# Fitting a Minibinder to a Bacterial ATPase

The binder covers a surface of this bacterial ATPase that has three parts: a strand and loop bearing a tryptophan, a central helical patch with an arginine, and the end of the last helix in the sequence shown.

Target sequence: MSIEYGVTLSAGSDSVVSKQVVIDAPADHVFDVFTRSFDLWWPRKNHIGASERFTAILEPWVGGRWYERGEDGSECDWGRVLAWEPPHRLLLSWQIDGDWRTDPDFVTEVEVRFYSETTHRTRVELEHRLLERYGDKLATMRAAFDSPNGWAGALAAMARLAEEMR

Starting minibinder, 81 residues: SEEEKEAKNRMREELQRIYNLLVLRFLEKRRGGDEGAEEFREFVREFDRRLNEAMETDDVDELFSALVELYEDFEEYLSSQ

Backbone model:
């Protein structure tokens, strides 16, 4: 598998998917692109709601939502912001169950850490954990998150945008 | 109030949408070799600074005033392109 924009595909335990990317930009810039330009880089094929035309939204405060809003006005919540620690850490809940439906009582976690390797280079590490909560759907859901079109593709798109916006 | 909170969230969302439109316009200018790309980038950076300042206020009237000002500046700049 080719690595785009320095994304490294990592194998983890069955309960975790881990990905990382190195971006030639400062951590505060990368954090801002990840969060404030979320809609610009989120892959369009990665939607859960009914509408293929949607806006991806990440609310920039603890307790905020991250979700999609279809052009028909429908919304599909993905989860909540659990920690907002710019420029180094973002923690989100992912509350999409094994049938790809929003369930406010189902919780997994996506943690994103932004490490300054230099003043002009950032390593972003994404960890989707607590996947054991998927039970009998674990293998299927993990495969989706671990696939090239899962988190790796999303991080590659974010990295490309972050470097373009320099 | 709940209504006030919802109104603030919609205003913040709109400011973010405008910012992202400016980012897309900047990238378009840069890819096209437009000599004005870096001047436009400075406009986007100043918009971003003002947006961040507005996002920190809890006062609905101040947030609304910031939204109106930023929207007017956005439209004025686009009409000058």
């Amino acid at each position: 598998m080719s690595i785009e924009y320095g994304v490294t595909l990592s194998a983890g335990s069955d309960s975790v998917v881990s990905k990382q990317v190195v971006i030639d930009a400062p951590a505060d810039h990368v954090f801002d692109v990840f969060t404030r330009s979320f809609d610009l880089w989120w892959p369009r094929k990665n939607h859960i709601g009914a509408s293929e035309r949607f806006t991806a939204i990440l609310e920039p405060w603890v307790g905020g939502r991250w979700y999609e809003r279809g052009e028909d006005g429908s919304e599909c919540d993905w989860g909540r912001v659990l920690a907002w620690e710019p420029p180094h850490r973002l923690l989100l809940s992912w509350q999409i169950d094994g049938d790809w439906r929003t369930d406010p009582d189902f919780v997994t976690e996506v943690e994103v850490r932004f490490y300054s390797e230099t003043t002009h280079r950032t390593r972003v590490e994404l960890e989707h954990r607590l996947l054991e909560r998927y039970g009998d759907k674990l293998a299927t859901m993990r495969a989706a998150f671990d696939s090239p079109n899962g988190w790796a593709g999303a991080l590659a798109a974010m990295a490309r945008l972050a470097e373009e916006m320099r | 109030s709940e209504e006030e909170k919802e109104a603030k969230n919609r205003m913040r969302e709109e400011l973010q949408r405008i910012y992202n439109l400016l980012v897309l316009r900047f990238l378009e200018k840069r890819r096209g070799g437009d000599e004005g790309a870096e001047e436009f980038r400075e406009f986007v950076r100043e918009f971003d600074r003002r947006l961040n300042e507005a996002m920190e206020t809890d006062d609905v009237d101040e947030l609304f005033s910031a939204l109106v000002e930023l929207y007017e500046d956005f439209e004025e700049y686009l009409s000058s392109q």

On the target, the loop presents Glu59, Pro60 and Trp61, the center Asp32, Arg36, Ser37 and Leu40, and the far end Glu164, Met165 and Arg166. The binder's first helix spans all three, supported by its second. Every structure and outcome here comes from prediction, and none was measured in a laboratory.

## 1. R12W and R30E

The binder's Arg12 only grazes target Trp61, while its Arg30 hydrogen-bonds to the target backbone at Glu164 and Arg166. What happens with tryptophan and glutamate in their places?

The design underperforms the start in silico. Trp12 lies against the target loop and bonds to the backbone of target Leu58, but Glu30 holds nothing, and binder Gln16 leaves target Arg36. Glutamate cannot donate hydrogen bonds to backbone carbonyls, and these losses may outweigh the added packing.

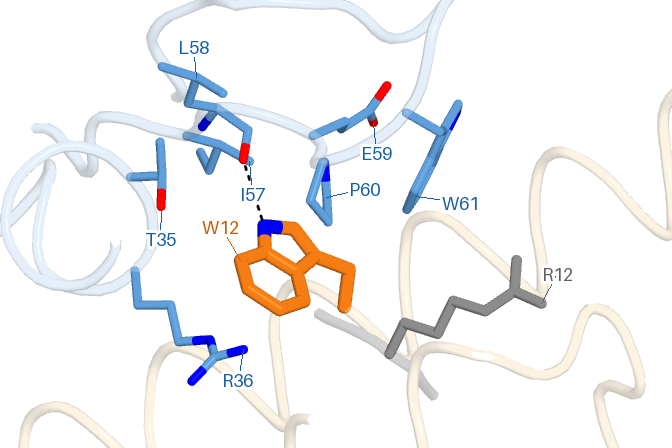
R12W beside target Leu58, Glu59, Pro60 and Trp61, with the old side chain gray, the new one orange and target residues blue. Each close-up shows one of several predicted models, with close polar atoms joined by dashes; only those that persist from model to model count as bonds in the text.

## 2. R17K, N20L and R41E

Binder Asn20 hydrogen-bonds to the target's Ser37 and Arg36 backbone and rests on its Leu40. Binder Arg41 bonds to the target backbone at Met165 and Arg166, while Arg17 has no regular partner. Can all three be replaced?

The modelled interaction gets far weaker, and the start remains the running best. The binder has no reliable placement, so its new contacts cannot be read. Plausibly, neither leucine nor glutamate can supply the old hydrogen bonds.

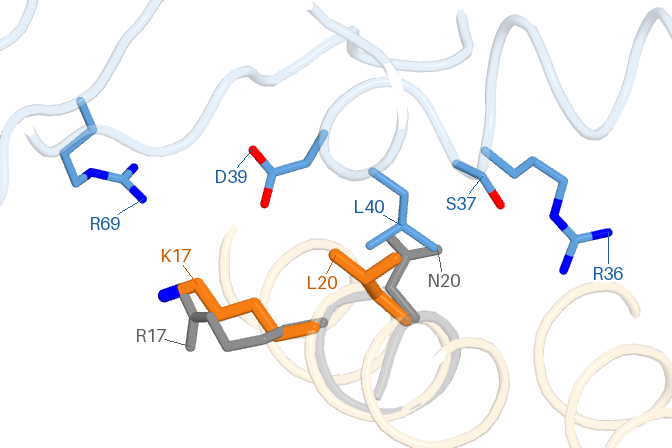
N20L and R17K, overlaid on the earlier design's pose, near target Arg36, Ser37, Asp39, Leu40 and Arg69.

## 3. N20G and R30F

Suppose binder Asn20, bonded to the target's central patch, becomes glycine, and Arg30, bonded to the far end, becomes phenylalanine. How does the design fare?

It underperforms by a wide margin in silico, with no trustworthy bound arrangement. Both substitutions remove hydrogen-bond donors, and glycine also tends to loosen a helix, so either could be responsible.

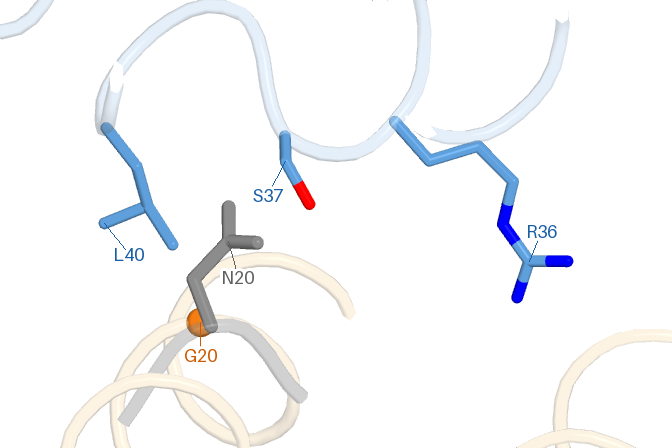
N20G, overlaid on the earlier design's pose, with target Arg36, Ser37 and Leu40.

## 4. N9V, L24M and R30Q

Binder Asn9 leans on target Trp61, Leu24 on target Leu40, and Arg30 reaches the far-end backbone. What do valine, methionine and glutamine make of those jobs?

The modelled interaction becomes much weaker. The binder's position is too uncertain for contacts to explain why, though valine's poor fit to helices and glutamine's shorter reach are both candidates.

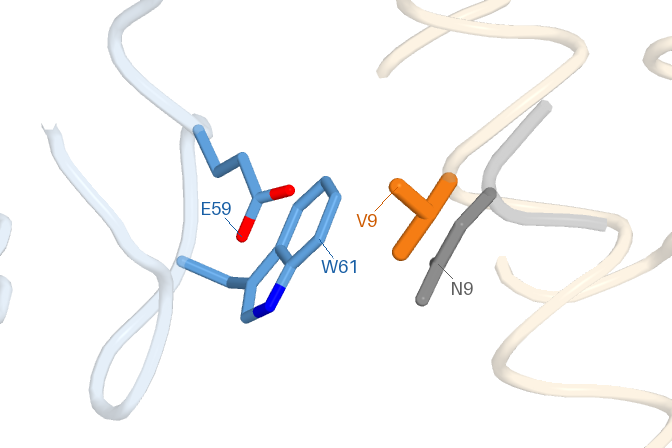
N9V with target Glu59 and Trp61.

## 5. V23K, R41K and N52Q

Binder Val23 sits against target Leu40 and Met165, Arg41 bonds to the far-end backbone, and Asn52 brushes target Arg36. What follows from two lysines and a glutamine?

In silico, this design underperforms the start. Lys23 keeps the packing and bonds to the target's Ser37 and Arg36 backbone, but binder Asn20 loses its own bond to Ser37. Lys41 holds only target Arg166, and Gln52 rests on Arg36. Lys23 may be competing with Asn20 while bringing charge onto a nonpolar patch.

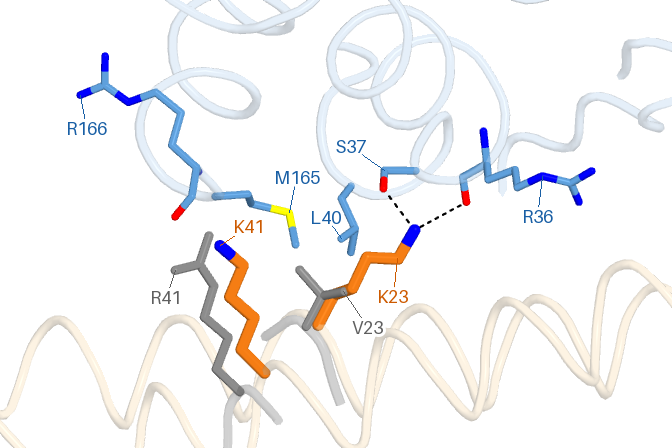
V23K and R41K among target Arg36, Ser37, Leu40, Met165 and Arg166.

## 6. E13L, F26W and R30K

Binder Glu13 has a hydrogen bond to target Tyr67 and a salt bridge to target Arg69. Phe26 skims target Met165, and Arg30 holds the far-end backbone. Where do leucine, tryptophan and lysine lead?

The design outperforms the start in silico and becomes the running best. Leu13 settles on target Glu59 and Trp61, Trp26 covers Met165, and Lys30 keeps the backbone bond to target Glu164. The added packing probably repays the lost polar contacts, for which water competes, although no substitution can be credited alone.

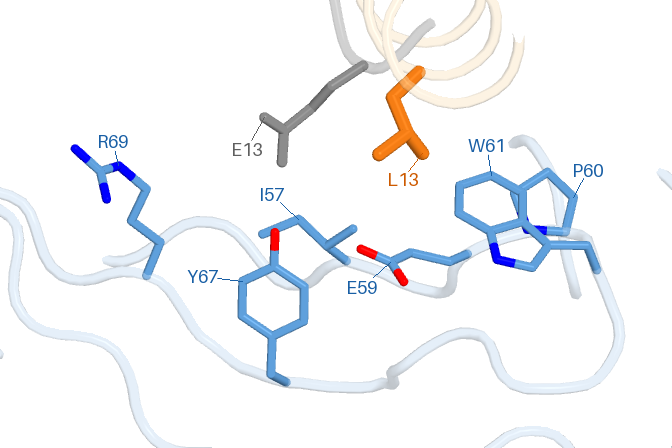
E13L with target Glu59, Trp61, Tyr67 and Arg69.

## 7. L13M and Q16I

Binder Leu13 now touches target Glu59 and Trp61, and Gln16 lies along target Arg36. Do methionine and isoleucine change anything?

The modelled interaction gets stronger, and both substitutions are carried forward. Met13 keeps the same partners, while Ile16 spans target Arg36 and Pro60. On the binder's second helix, Leu51 and Asn52 also engage Arg36. A nonpolar residue seems well suited to the space between a proline ring and an arginine's hydrocarbon stem.

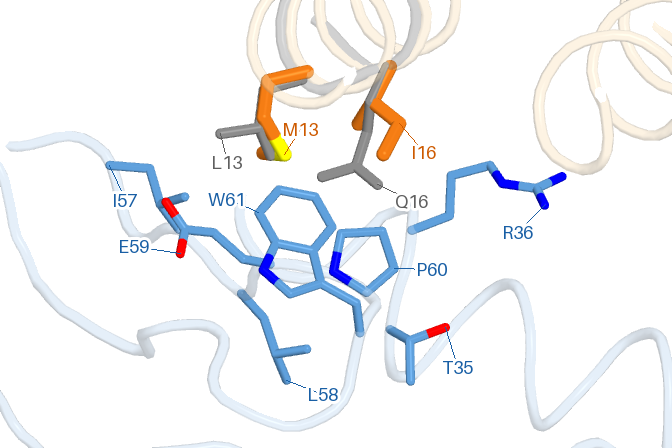
L13M and Q16I near target Arg36, Glu59, Pro60 and Trp61.

## 8. L27F, R31I and L51I

Binder Leu27 contacts target Glu164 and Met165, Arg31 forms a salt bridge with that glutamate, and Leu51 meets target Arg36. How do an aromatic ring and two isoleucines compare?

They underperform the running best in silico. Phe27 trades Met165 for target Leu161, Ile31 finds no partner, and Ile51 scarcely reaches Arg36. Binder Lys30 also loses its backbone bond, so a poorer polar hold on Glu164 likely contributes.

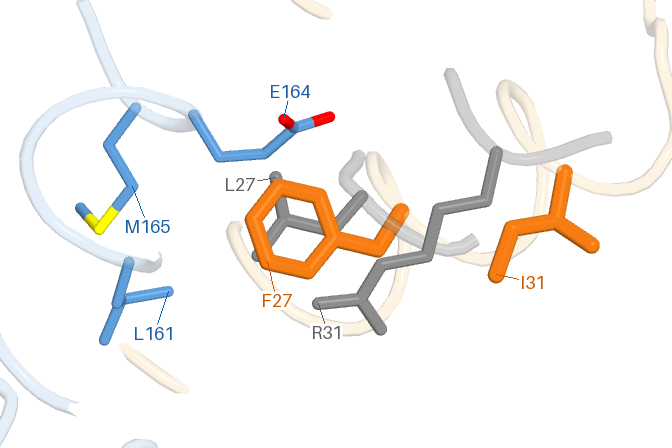
L27F and R31I facing target Leu161, Glu164 and Met165.

## 9. K8I, I16Q and R31K

Binder Lys8 makes no lasting contact, Ile16 bridges target Arg36 and Pro60, and Arg31 pairs with target Glu164. What if glutamine returns to position 16, alongside Ile8 and Lys31?

The result is a weaker modelled interaction. Gln16 bonds to the Arg36 backbone but leaves Pro60, and the binder's Leu51 and Asn52 let go of Arg36. Ile8 stays unengaged, and Lys31 hardly meets Glu164, suggesting that the salt bridge needs arginine's reach as well as its charge.

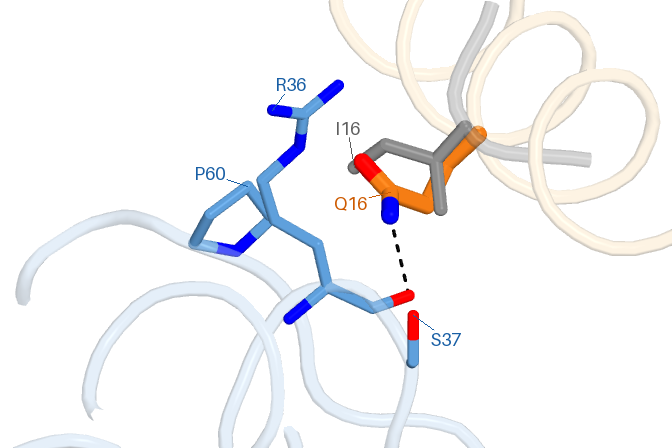
I16Q with target Arg36, Ser37 and Pro60.

## 10. N9Y, L27Q and K30Y

Binder Asn9 touches target Trp61, Leu27 covers target Glu164 and Met165, and Lys30 bonds to the Glu164 backbone. What comes of two tyrosines and a glutamine?

The design heavily underperforms in silico. Tyr9 still meets Trp61, Gln27 hydrogen-bonds to Glu164 but abandons Met165, and Tyr30 rests on Glu164 without the backbone bond. The new hydrogen bond is probably a poor exchange for what leucine and lysine provide.

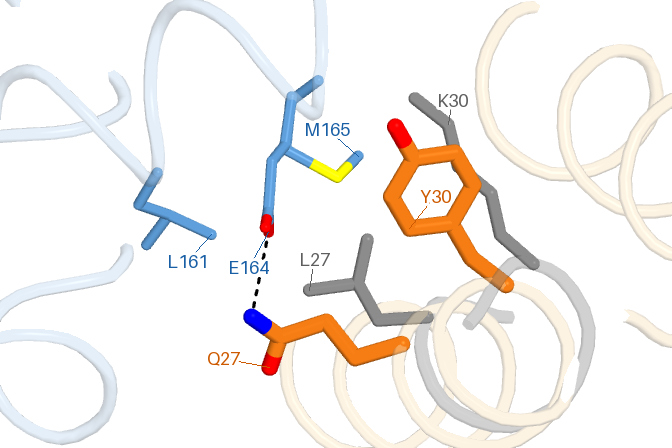
L27Q and K30Y beside target Leu161, Glu164 and Met165.

## 11. N20A, W26Y and D48E

Binder Asn20 bonds to the central patch, Trp26 lies on target Met165, and Asp48 forms a salt bridge with target Arg36. Can alanine, tyrosine and glutamate stand in?

With these, the modelled interaction is far weaker. Ala20 loses the hydrogen bonds and only brushes target Leu40, while Tyr26 retains Met165. Glu48 gives up the salt bridge and sits near the negative charge of target Asp32. Lost bonding and new repulsion may both matter.

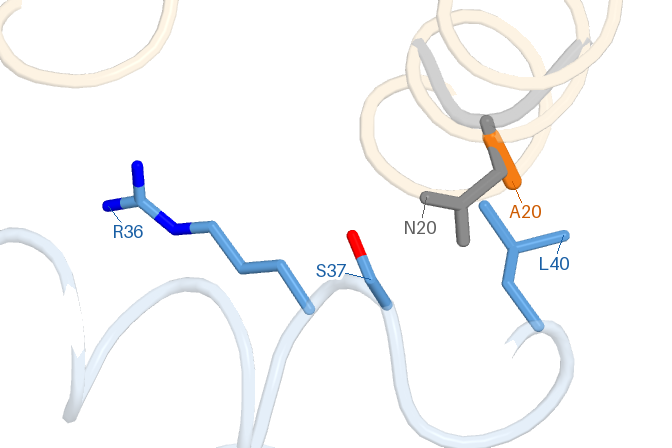
N20A with target Arg36, Ser37 and Leu40.

## 12. M13E, W26F and K30R

The binder's Met13 lies on the target loop, Trp26 on target Met165, and Lys30 at the backbone of target Glu164. What happens when all three revert to their starting residues?

The reverted design underperforms in silico. Phe26 contacts Met165, and Arg30 regains target Arg166. Glu13 recovers target Tyr67 and Arg69, but loses the loop packing and approaches target Glu59, whose like charge may offset the salt bridge.

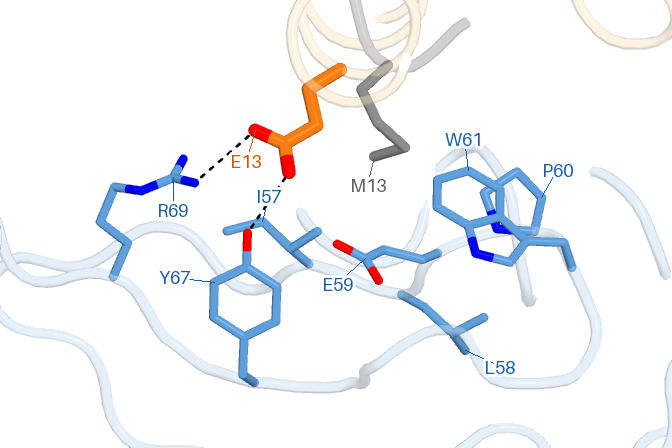
M13E among target Glu59, Trp61, Tyr67 and Arg69.

## 13. I16V, L27I and L51I

Binder Ile16 touches target Arg36 and Pro60, Leu27 touches target Glu164 and Met165, and Leu51 also meets Arg36. Does shape matter if all three stay nonpolar?

Apparently so, for the modelled interaction weakens. Val16 no longer reaches Pro60, Ile27 loses Met165, and Ile51 just grazes Arg36. Shortening a side chain, or moving its branch toward the backbone, likely leaves gaps at the interface.

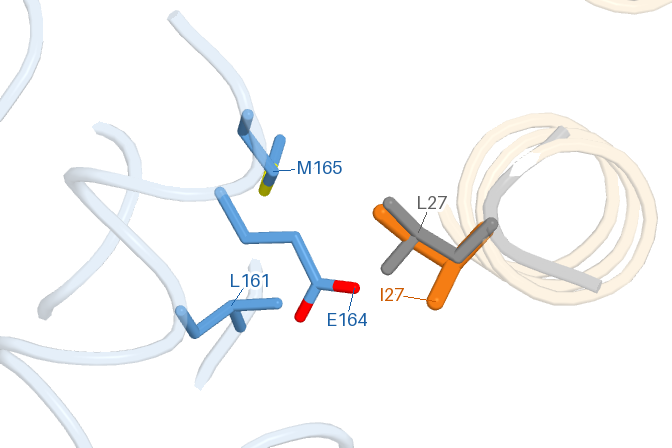
L27I with target Leu161, Glu164 and Met165.

## 14. M13L and E75K

Binder Met13 rests on target Glu59 and Trp61, whereas Glu75, on the binder's third helix, has no stable target contact. What do leucine and a charge reversal bring?

The modelled interaction is essentially unchanged, and the running best stays. Leu13 has the same partners, and Lys75 has none. Leucine and methionine appear interchangeable here, hinting that Ile16 matters more in design 7.

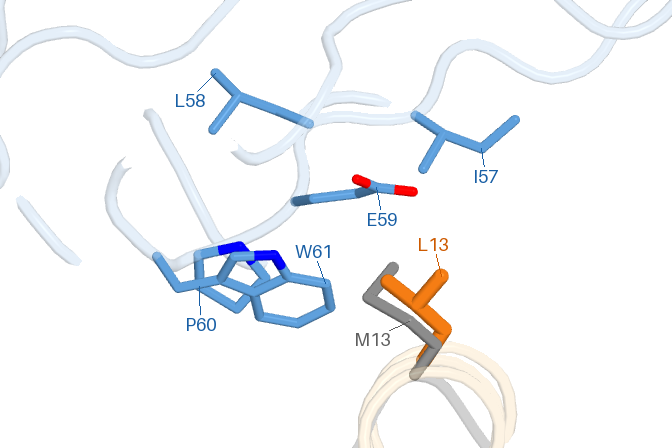
M13L beside target Glu59, Pro60 and Trp61.

## 15. I16R, K30R and R31N

Binder Ile16 lies between target Arg36 and Pro60, while Lys30 and Arg31 hold target Glu164. How do two arginines and an asparagine perform there?

They underperform greatly in silico. Arg16 keeps the packing and bonds to the target backbone at Thr35 and Leu58, and Arg30 takes over the salt bridge that Asn31 cannot make. These contacts do not explain the drop, though burying a positive charge beside target Arg36 could be costly.

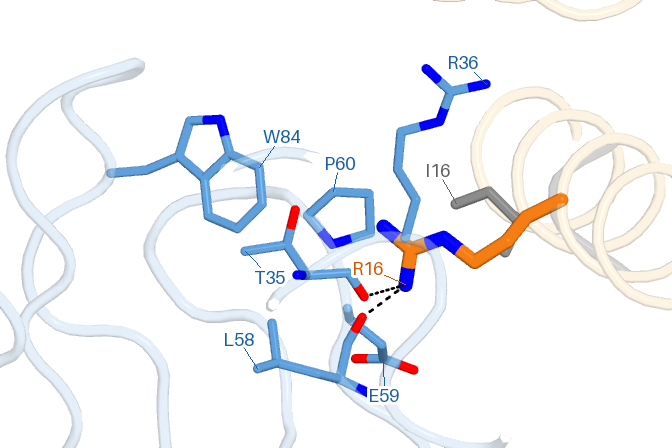
I16R with target Thr35, Arg36, Leu58 and Pro60.

## 16. L24K, R41K and D48I

Binder Leu24 touches target Leu40, Arg41 bonds to the backbone of target Arg166, and Asp48 pairs with target Arg36. What is the effect of two lysines and an isoleucine?

This design outperforms the running best in silico and replaces it. Both lysines preserve the old contacts. Ile48 only skims target Asp32 and Arg36, but binder Asn52 now bonds to Asp32, and binder Met55 closes against Arg36. Removing an acid near Asp32 may help the second helix settle, though D48I is not tested alone.

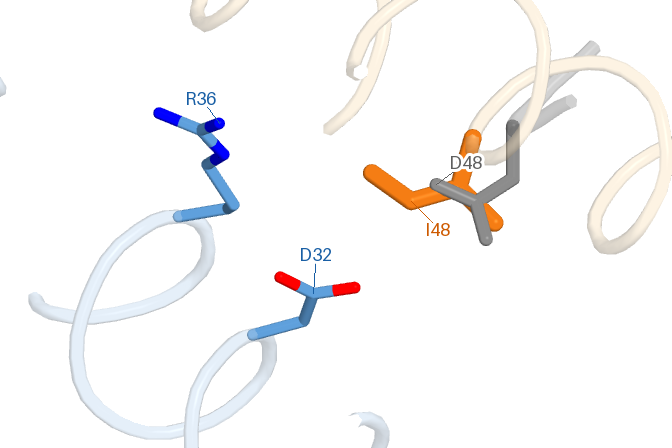
D48I next to target Asp32 and Arg36.

## 17. Y19M, L51D and M55R

The binder's Tyr19, Leu51 and Met55 all press against target Arg36. How does that arginine receive methionine, aspartate and another arginine?

The modelled interaction gets much weaker. Met19 keeps contact and Asp51 forms a salt bridge, but Arg55 puts like charge against Arg36. The binder also loses the contacts of Lys24, Leu27 and Asn52 with target Leu40, Met165 and Asp32, respectively. Charges here may unsettle the wider fit.

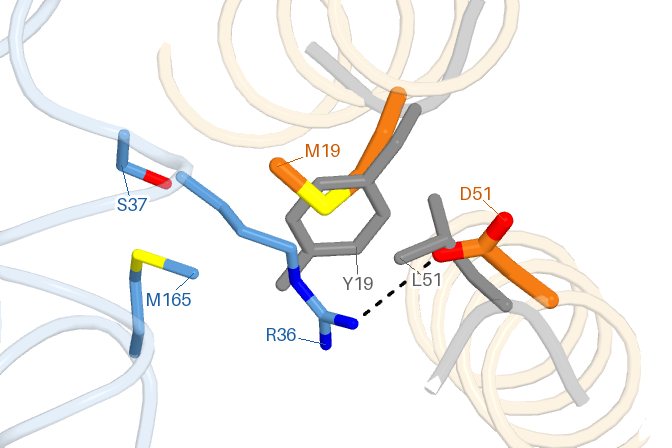
Y19M and L51D with target Arg36, Ser37 and Met165.

## What this target wants

The overall best is design 16, which far outperforms the start in silico and has a confidently predicted interface. It carries E13M, Q16I, L24K, F26W, R30K, R41K and D48I.

Final sequence: SEEEKEAKNRMRMELIRIYNLLVKRWLEKKRGGDEGAEEFKEFVREFIRRLNEAMETDDVDELFSALVELYEDFEEYLSSQ

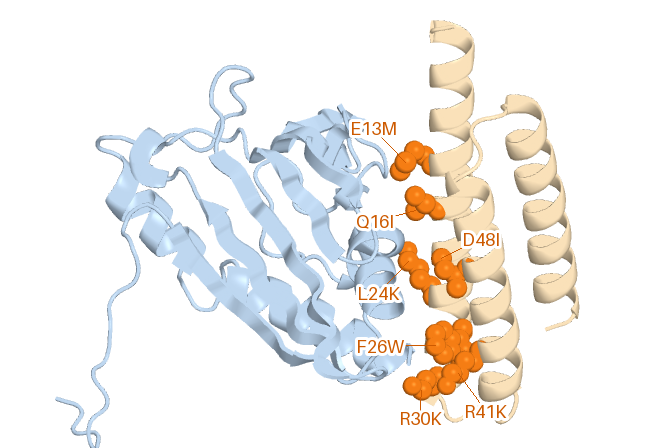
The final complex, with the target pale blue, the binder pale orange and side chains that differ from the start as orange spheres.

Because substitutions come in groups, the preferences at each position are inferences. Along the target's Trp61 loop, the predictions favor nonpolar binder residues: methionine or leucine at 13, and isoleucine at 16 to reach target Pro60.

At the center, they favor keeping binder Asn20 for its hydrogen bonds, since every design replacing it fares far worse. They also favor surrounding target Arg36 with the binder's uncharged Tyr19, Leu51, Asn52 and Met55, with isoleucine at 48.

Toward the far end, they favor binder Val23, Trp26 and Leu27 on target Met165, long positive donors at 30 and 41 for the target backbone, and binder Arg31 opposite target Glu164.

The predictions disfavor acids near target Asp32 or Glu59, positive charges crowding target Arg36, and shorter or differently branched residues at binder positions 16, 27 and 51. On this surface, an extra polar contact seldom makes up for lost packing in the modelled interaction.